The target was small ribosomal subunit protein uS8.

Target sequence: MTTDLLSDMLARLKNASLAKHSFTLIPYSQLNLAVVKVLKKEGYVLDYEEGNLREFPCYLKVFLRYHGWWVKKPFFSTIKRVSKPGQRIFSGYRELKKSIGPLKYDQGIAILSTSLGVMSHIKAHQLKKGGEILCYVE

Starting antibody Fv, numbered sequentially along each chain: VH: EVQLVQSGAEVKKPGSSVKVSCKASGGTFSDYTISWVRQAPGQGLEWMGAILPLFDLLNYAQKFQGRVTITADESTSTAYMELSSLRSEDTAVYYCARSLWDKYGRDYWGQGTLVTVSS VL: NFMLTQPHSVSESPGKTVTISCTRSSGSIDSRNLQWYQQRPGSAPTTVIYEGSKRPSGVPDRFSGSIDSSSNSASLTISGLKTEDEADYYCQSNDKSQNSVIFGGGTKLTVL

Computed backbone of the complex, before any changes:
């Protein structure tokens, strides 16, 4: 059952990256689009297209990013849902380094939903905004 | 260069089925979205459905759900559209087309297949 | 599903400008999902405008597209009309709520 569109998106991104696909299709939602925009800004995905899926208008196309000369590696190694329906996880801005678990020290990002929008924990810290922690990306 | 070549014209009786093929060349077949569009004589264009083979993703127009089956064979780079329970109003030219996925807005159409349904 | 309504026919002289309208009956018209096709007699359609106003490679710049949100309509404008522009023209969009592709009824352009 795909009632959690964010979790569905994260699974599709992980699976397509492991399969070394050049792109994947994810269910369209405003939240999913906002998370993909952060992933692109932070360099974890190459690009995305909205509104160009004429025959499949309920999807967002996300182009995946890889590095490595001889072995293609995804730009992210793990992507983990944090806040879930029924178990929401929040952090204040001062707590972002501490409340992110090991992520900061592993050079990944957390993606938060804040009153100013969806953003990385780095941007949220700059703006002195806390919020709901949606996922970790390494 | 992308090319789509369709099977030849067919004459069918009411109640039967027709299966039109669409062979693609150029590019990677599995990430083509192949759409099927028909045009009755003197009438406009009518979308029937589409397939994206890479993800085995199908979408059928509501009018044709239950009568249309769209498939693809990646080994032969061929898409198929089968329309069952044919009626005289199904007489039309049937086109396959590659979806406008490329960033330049290009689409590629087959030459069309005339299907005539008569008793 | 929504409908896309086009005039049945339009005509104009060579060298002049013609505009073909396409009005969406319900829901907001969305430029990202609006295309125009040209179909000459006996031929498959070809795209002349995609995403409301963009031209595919090889389509002359005398073809242009626009969206008017207040009238919920799109327009195809062909300037400097040539006799080879005589064709049927279709607009096309998507219905996200019904997960479908919708064509307009088509407009026959005659160049006199």
């Amino acid at each position: 059952m795909t009632t959690d569109l964010l979790s569905d998106m994260l699974a599709r991104l992980k699976n397509a990256s492991l399969a070394k696909h050049s792109f994947t299709l994810i269910p369209y939602s405003q939240l999913n689009l906002a998370v993909v925009k952060v992933l692109k800004k932070e360099g974890y995905v190459l690009d995305y297209e909205e509104g160009n899926l004429r025959e499949f208008p309920c999807y967002l196309k996300v182009f995946l990013r890889y590095h490595g000369w001889w072995v293609k590696k995804p730009f992210f190694s793990t992507i983990k849902r944090v806040s879930k329906p029924g178990q929401r996880i929040f952090s204040g801005y001062r707590e972002l380094k501490k409340s992110i678990g090991p992520l900061k020290y592993d050079q990944g990002i957390a993606i938060l939903s804040t009153s100013l929008g969806v953003m990385s924990h780095i941007k949220a810290h700059q703006l002195k905004k806390g919020g709901e922690i949606l996922c970790y990306v390494e | 260069e992308v090319q789509l070549v369709q099977s030849g014209a067919e004459v069918k009786k009411p109640g039967s089925s027709v299966k039109v093929s669409c062979k693609a060349s150029g590019g990677t077949f599995s990430d083509y979205t192949i759409s099927w569009v028909r045009q009755a004589p003197g009438q406009g264009l009518e979308w029937m459905g589409a397939i994206l083979p890479l993800f085995d993703l199908l979408n059928y127009a509501q009018k044709f759900q239950g009568r249309v089956t769209i498939t693809a064979d990646e080994s032969t780079s061929t898409a198929y559209m089968e329309l069952s329970s044919l009626r005289s109003e199904d007489t039309a030219v049937y086109y396959c087309a590659r979806s406008l996925w490329d960033k330049y807005g290009r689409d590629y159409w087959g030459q069309g297949t005339l299907v005539t349904v008569s008793s | 599903n929504f409908m896309l309504t086009q005039p049945h026919s339009v005509s104009e002289s060579p060298g002049k400008t013609v505009t073909i309208s396409c009005t969406r009956s319900s829901g907001s018209i969305d430029s990202r999902n609006l295309q125009w096709y040209q179909q000459r007699p006996g031929s498959a359609p070809t795209t002349v405008i995609y995403e409301g106003s963009k031209r595919p490679s090889g389509v002359p710049d005398r073809f242009s597209g626009s969206i008017d949100s207040s009238s919920n309509s799109a327009s195809l404008t062909i300037s400097g009309l040539k006799t080879e522009d005589e064709a049927d023209y279709y607009c096309q969009s998507n219905d996200k709520s019904q997960n479908s592709v919708i064509f307009g009824g088509g407009t026959k352009l005659t160049v006199l």

All structures and outcomes came from comparing computed models of the complex, and none was measured.

## Variant 1

Heavy Phe55Thr with light Asn99Arg appeared neutral for predicted binding, so the starting design remained the template. Threonine gave up the ring's packing against target His21, Phe23, Thr24 and Leu25. Arginine left target Pro57 and Cys58 to hydrogen-bond with Tyr59, possibly offsetting that loss.

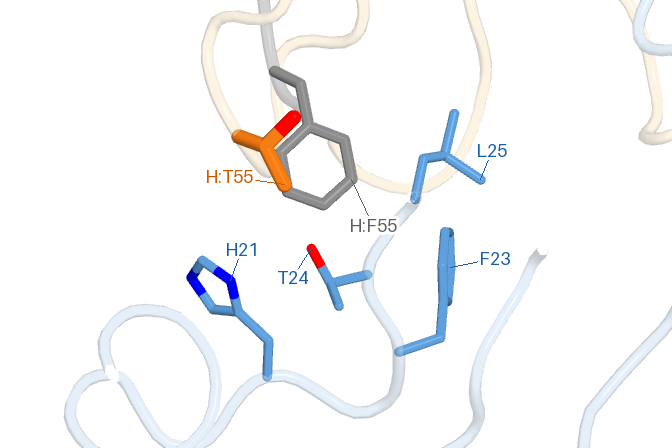
Heavy Phe55Thr (old side chain gray, new orange) beside target His21, Phe23, Thr24 and Leu25 (blue). These views use one predicted model apiece and draw its polar contacts as dashes; only those that persist from model to model count as bonds in the text.

## Variant 2

With heavy Leu54Lys, light Lys54Asn and light Asn94Thr, the modelled grip tightened greatly, and this variant became the template. Light Thr94 retained contact with target Pro57 and added a hydrogen bond to the backbone of target Arg54, a residue that heavy Tyr104 now also lay against. Heavy position 54 lost target Phe23, while light position 54 made no lasting contact in either form. Better engagement of Arg54 was a plausible cause, although no mutation was tested alone.

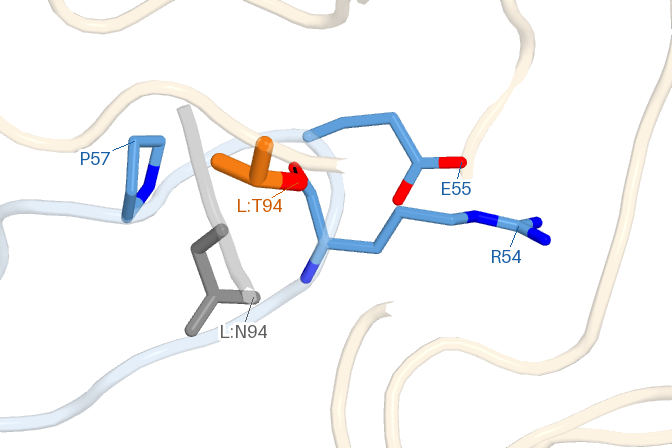
Light Asn94Thr beside target Arg54, Glu55 and Pro57.

## Variant 3

Against the template, the variant carrying heavy Phe55Leu, light Asp30Leu and light Thr94Gln lost heavily on predicted affinity. No reliable binding geometry emerged. Previously, heavy Phe55 had covered target Phe23, Thr24 and Leu25, light Asp30 had grazed Asn52, and light Thr94 had bonded to the Arg54 backbone. Disturbing several sites together may have been responsible.

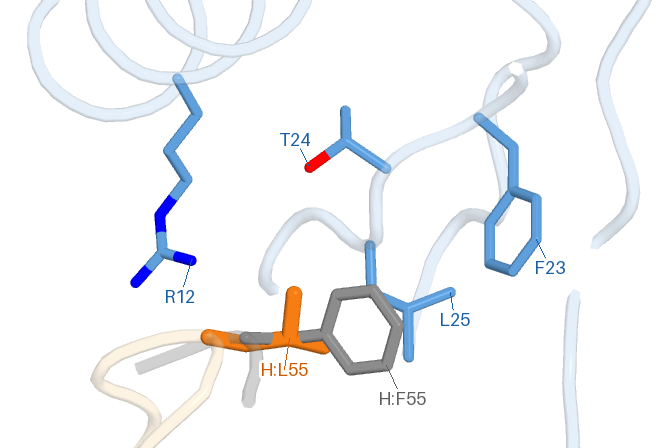
Heavy Phe55Leu, overlaid on the template pose, with target Arg12, Phe23, Thr24 and Leu25.

## Variant 4

In the models, heavy Ser35Phe with heavy Asp107Phe appeared to compromise binding. Heavy Phe35 made fuller contact with target Glu55, but the uncharged heavy Phe107 could not keep aspartate's salt bridge to target Arg54. Light Thr94 also lost its hydrogen bond, suggesting that added bulk was a poor exchange for polar contacts.

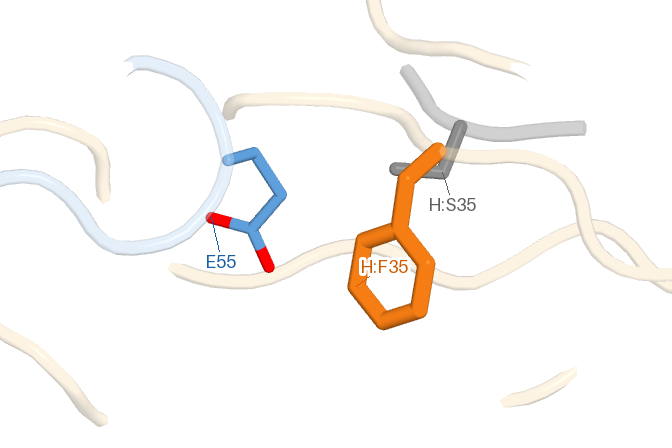
Heavy Ser35Phe beside target Glu55.

## Variant 5

The predicted grip of the variant with heavy Leu52Phe, heavy Ser99Phe and light Asn33Asp loosened. Heavy position 52 moved from target Phe56 to Leu25, heavy Phe99 only brushed Arg54, and light position 33 lost its hydrogen bond to Asn52. Target Arg54 lost its bonds to heavy Asp107 and light Thr94, which probably outweighed a new salt bridge between light Lys96 and target Glu50.

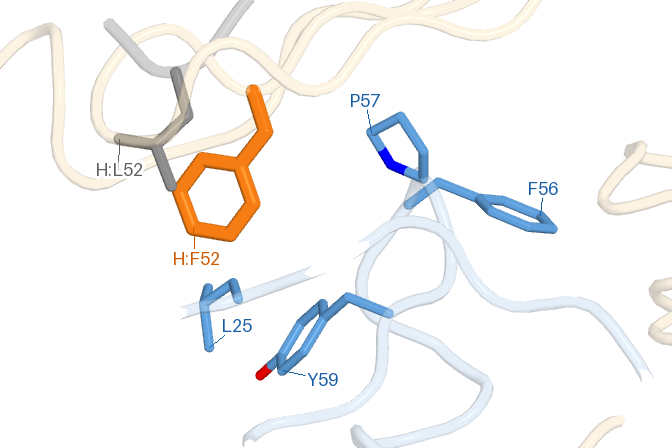
Heavy Leu52Phe among target Leu25, Phe56, Pro57 and Tyr59.

## Variant 6

Heavy Ser35Asp with heavy Leu58Asp fell far behind the template on computed affinity. The original residues had only skimmed target Glu55 and Phe56, respectively, and the variant could not be placed with confidence. Repulsion between heavy Asp35 and target Glu55 was one possible explanation.

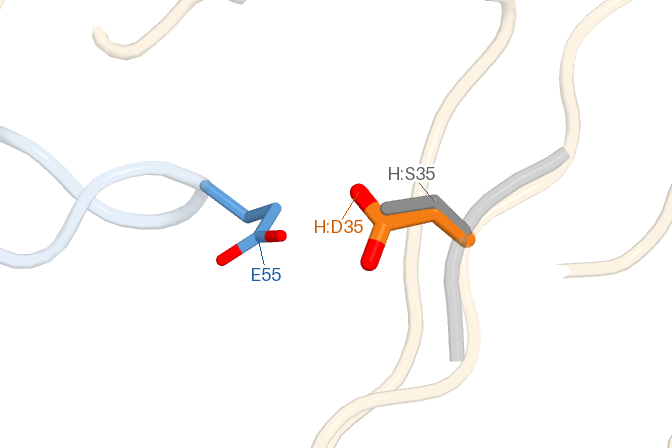
Heavy Ser35Asp, overlaid on the template pose, with target Glu55.

## Variant 7

Heavy Thr33Arg, light Thr94Val and light Val101Ile together appeared to weaken predicted binding. Arginine added a salt bridge to target Glu55, but valine lacked threonine's hydroxyl, and the bond to the target Arg54 backbone disappeared. The pose shifted, with both new light residues meeting target Phe56 while heavy Leu52 and Leu57 lost it.

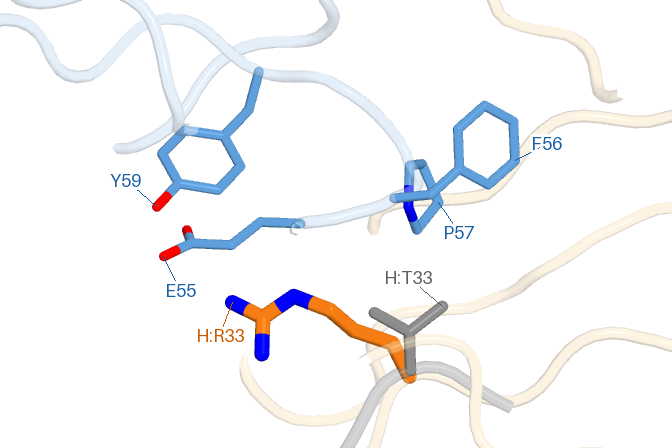
Heavy Thr33Arg with target Glu55, Phe56, Pro57 and Tyr59, the template overlaid on the variant's pose.

## Variant 8

With heavy Phe55Leu and light Gln35Asp, the modelled grip loosened sharply. Leucine kept the backbone hydrogen bond to target Arg12 and the contact with Leu25, but no longer covered Phe23 or Thr24. Light Asp35 turned a packing contact with target Arg54 into a salt bridge, while heavy Tyr104 stopped resting against that arginine. The new charge pair apparently did not repay the lost packing.

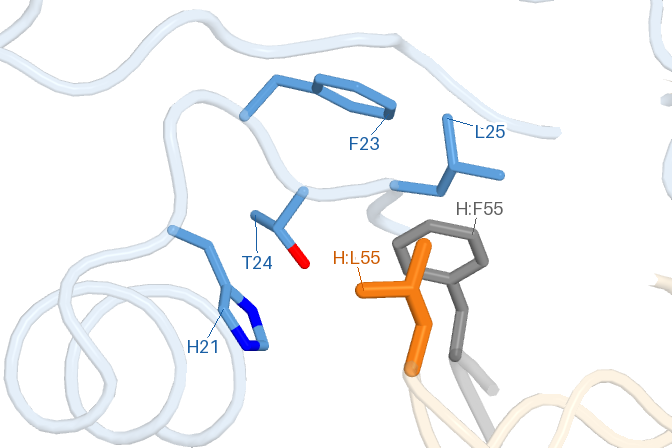
Heavy Phe55Leu beside target His21, Phe23, Thr24 and Leu25.

## Variant 9

Against the template, heavy Leu57Phe with light Asp95Val lost on predicted affinity. The ring kept leucine's contacts with target Leu25, Pro27 and Phe56 and added Arg12, Leu53 and Tyr59. However, light positions 94 to 96 lost contacts with target Pro57, and light Thr94 lost its hydrogen bond, which may have mattered more.

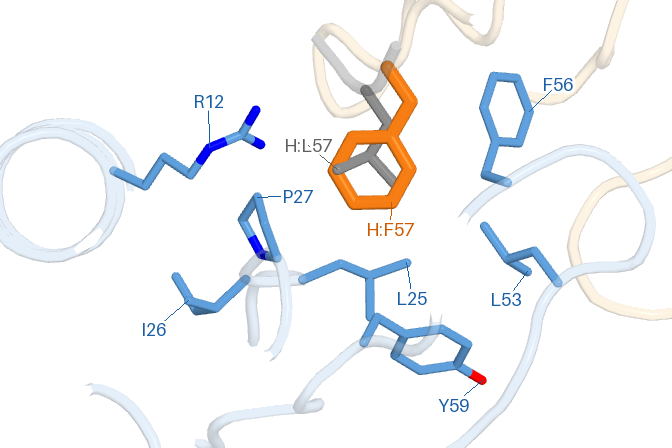
Heavy Leu57Phe among target Arg12, Leu25, Pro27, Leu53, Phe56 and Tyr59.

## Variant 10

By the calculations, heavy Ser35Arg, heavy Leu52Phe and light Asp30Leu appeared to impair binding. Heavy Arg35 formed a salt bridge with target Glu55 but brought positive charge close to Arg54. Heavy Phe52 reached target Leu25 and Leu53 as well as Phe56, and light Leu30 had no stable partner. Charge repulsion and the loss of the light Thr94 hydrogen bond probably outweighed the gains.

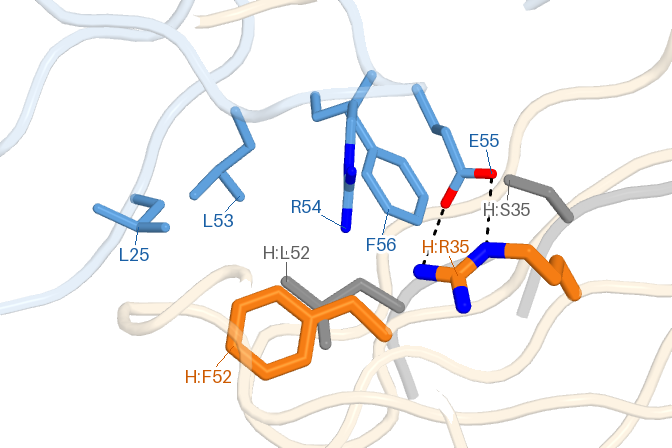
Heavy Leu52Phe and Ser35Arg with target Leu25, Leu53, Arg54, Glu55 and Phe56.

## Variant 11

The predicted grip of the variant with heavy Ile51Tyr, heavy Phe55Glu and light Asn99Phe slackened greatly, and no dependable pose was found. Heavy Ile51 had grazed target Phe56, and light Asn99 had rested on Pro57. Glutamate may have been ill suited to the greasy target Phe23 and Leu25 surface that heavy Phe55 had covered.

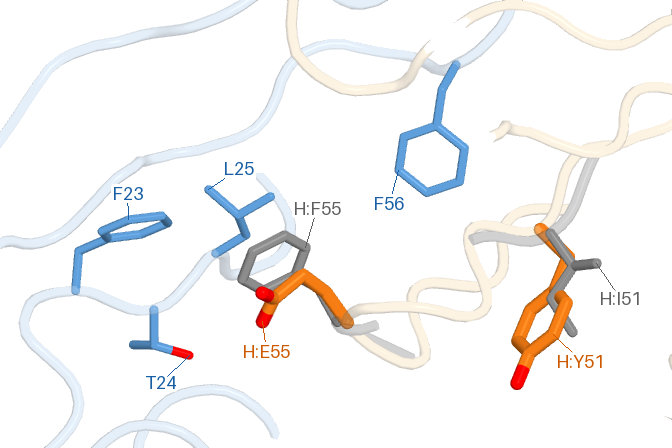
Heavy Phe55Glu and Ile51Tyr with target Phe23, Thr24, Leu25 and Phe56.

## Variant 12

Heavy Leu58Ile, heavy Tyr104Phe and light Arg32Gly together trailed the template on computed affinity. Heavy Phe104 still lay against target Arg54 but, lacking the hydroxyl, lost the hydrogen bond to its backbone. This seemed the likeliest cause, since heavy position 58 stayed marginal and light position 32 gave up only a glancing contact with target Asn52.

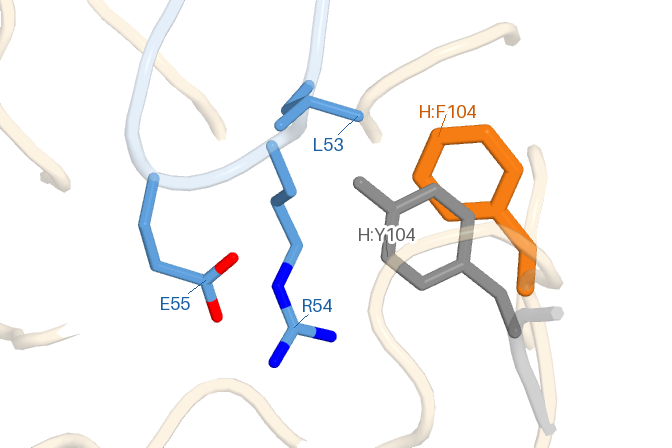
Heavy Tyr104Phe beside target Leu53, Arg54 and Glu55.

## Variant 13

In the models, heavy Gly105Ser with light Gln92Asp appeared to boost binding, and both mutations entered the template. Neither new residue touched the target consistently, so direct contacts did not explain the gain. Light Gln92 had brushed target Arg54, and aspartate there may have attracted it from a distance. Elsewhere, heavy Trp47 gained target Glu55, heavy Leu57 traded Leu25 and Pro27 for Tyr59, and light Asn99 moved from Pro57 to Cys58.

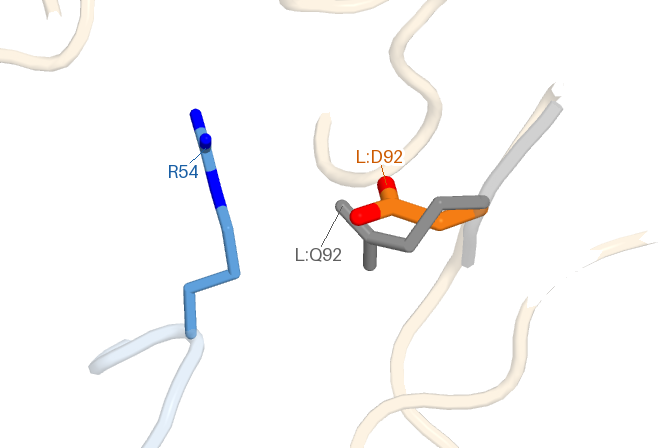
Light Gln92Asp with target Arg54.

## Variant 14

With heavy Ile51Val and heavy Leu58Phe, the modelled grip loosened. Both positions only skimmed target Phe56 before and after, and heavy position 58 lost a faint contact with target Tyr59. Other binder residues gained packing, so the contacts left the decline unexplained.

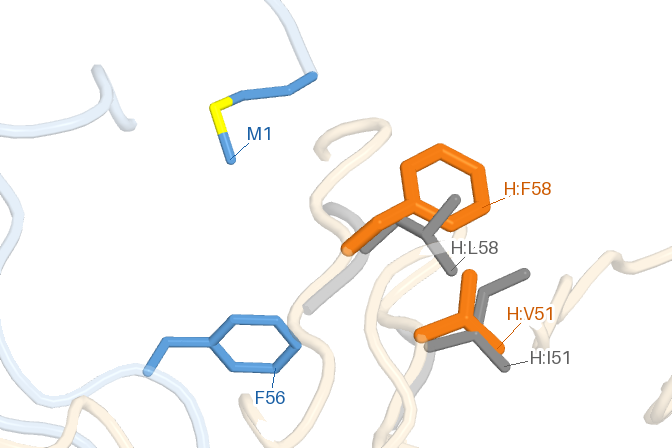
Heavy Leu58Phe and Ile51Val with target Met1 and Phe56.

## Variant 15

Against the template, heavy Leu52Pro, heavy Leu57Ile and light Val101Ile lost by a wide margin on predicted affinity. All kept their target partners, with heavy Ile57 adding Leu25 and light Ile101 adding Arg54, although heavy Thr33 lost Glu55. These changes hardly accounted for so large a drop, but proline may have strained the CDR-H2 backbone.

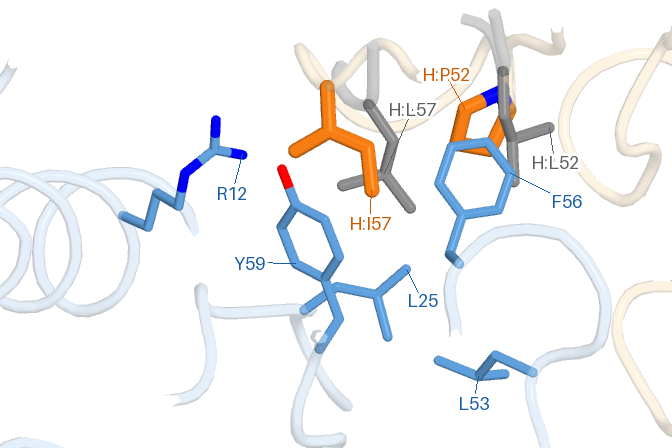
Heavy Leu57Ile and Leu52Pro among target Arg12, Leu25, Leu53, Phe56 and Tyr59.

## Variant 16

Heavy Thr33Asn with heavy Ile51Phe appeared to compromise predicted binding. Asparagine exchanged threonine's packing against target Glu55 and Phe56 for a hydrogen bond to Glu55, while heavy position 51 remained peripheral. Heavy Trp47 also bonded to Glu55, but these polar gains may not have made up for the lost packing.

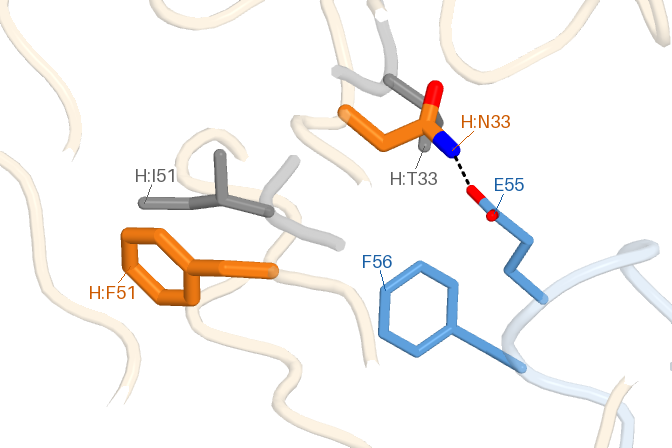
Heavy Thr33Asn and Ile51Phe beside target Glu55 and Phe56.

## Final design and target preferences

Variant 13 was the best design, carrying heavy Leu54Lys and Gly105Ser with light Lys54Asn, Gln92Asp and Asn94Thr. It was predicted to bind far better than the starting antibody, with moderate confidence in its interface.

Final sequence: VH: EVQLVQSGAEVKKPGSSVKVSCKASGGTFSDYTISWVRQAPGQGLEWMGAILPKFDLLNYAQKFQGRVTITADESTSTAYMELSSLRSEDTAVYYCARSLWDKYSRDYWGQGTLVTVSS VL: NFMLTQPHSVSESPGKTVTISCTRSSGSIDSRNLQWYQQRPGSAPTTVIYEGSNRPSGVPDRFSGSIDSSSNSASLTISGLKTEDEADYYCDSTDKSQNSVIFGGGTKLTVL

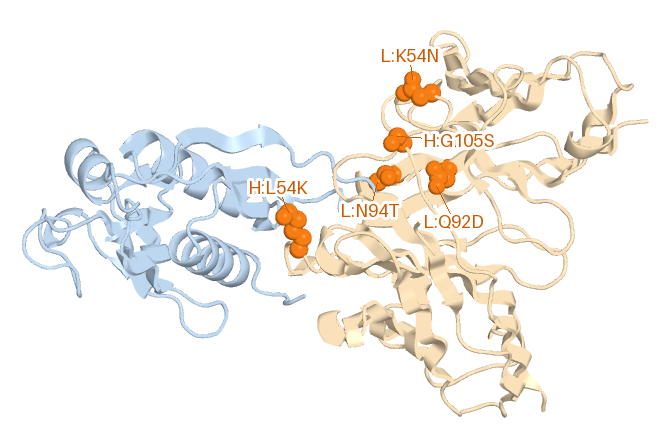
The final complex, with the target pale blue, the binder pale orange and mutated side chains as orange spheres.

The predictions favored a binder that held the target loop from Arg54 to Pro57. Hydroxyl-bearing light Thr94 and heavy Tyr104 bonded to the Arg54 backbone, and every variant seen to lose either bond fared worse. Compact heavy Thr33 and Ala50 fitted against target Glu55 and Phe56, heavy Asn59 bonded to the Glu55 backbone, and aliphatic heavy Leu52 and Leu57 contacted Phe56. Aromatic heavy Phe55 covered target Phe23 and Leu25, although threonine was tolerated there alongside light Asn99Arg.

The models disfavored combinations that put bulk or charge at heavy position 35, removed the acid at heavy 107, or introduced proline at heavy 52 or leucine or glutamate at heavy 55. Because mutations always came in groups, these individual preferences remained inferences. Overall, the predictions favored preserving the hydrogen bonds and close fit around the target loop over adding larger rings or new salt bridges at their expense.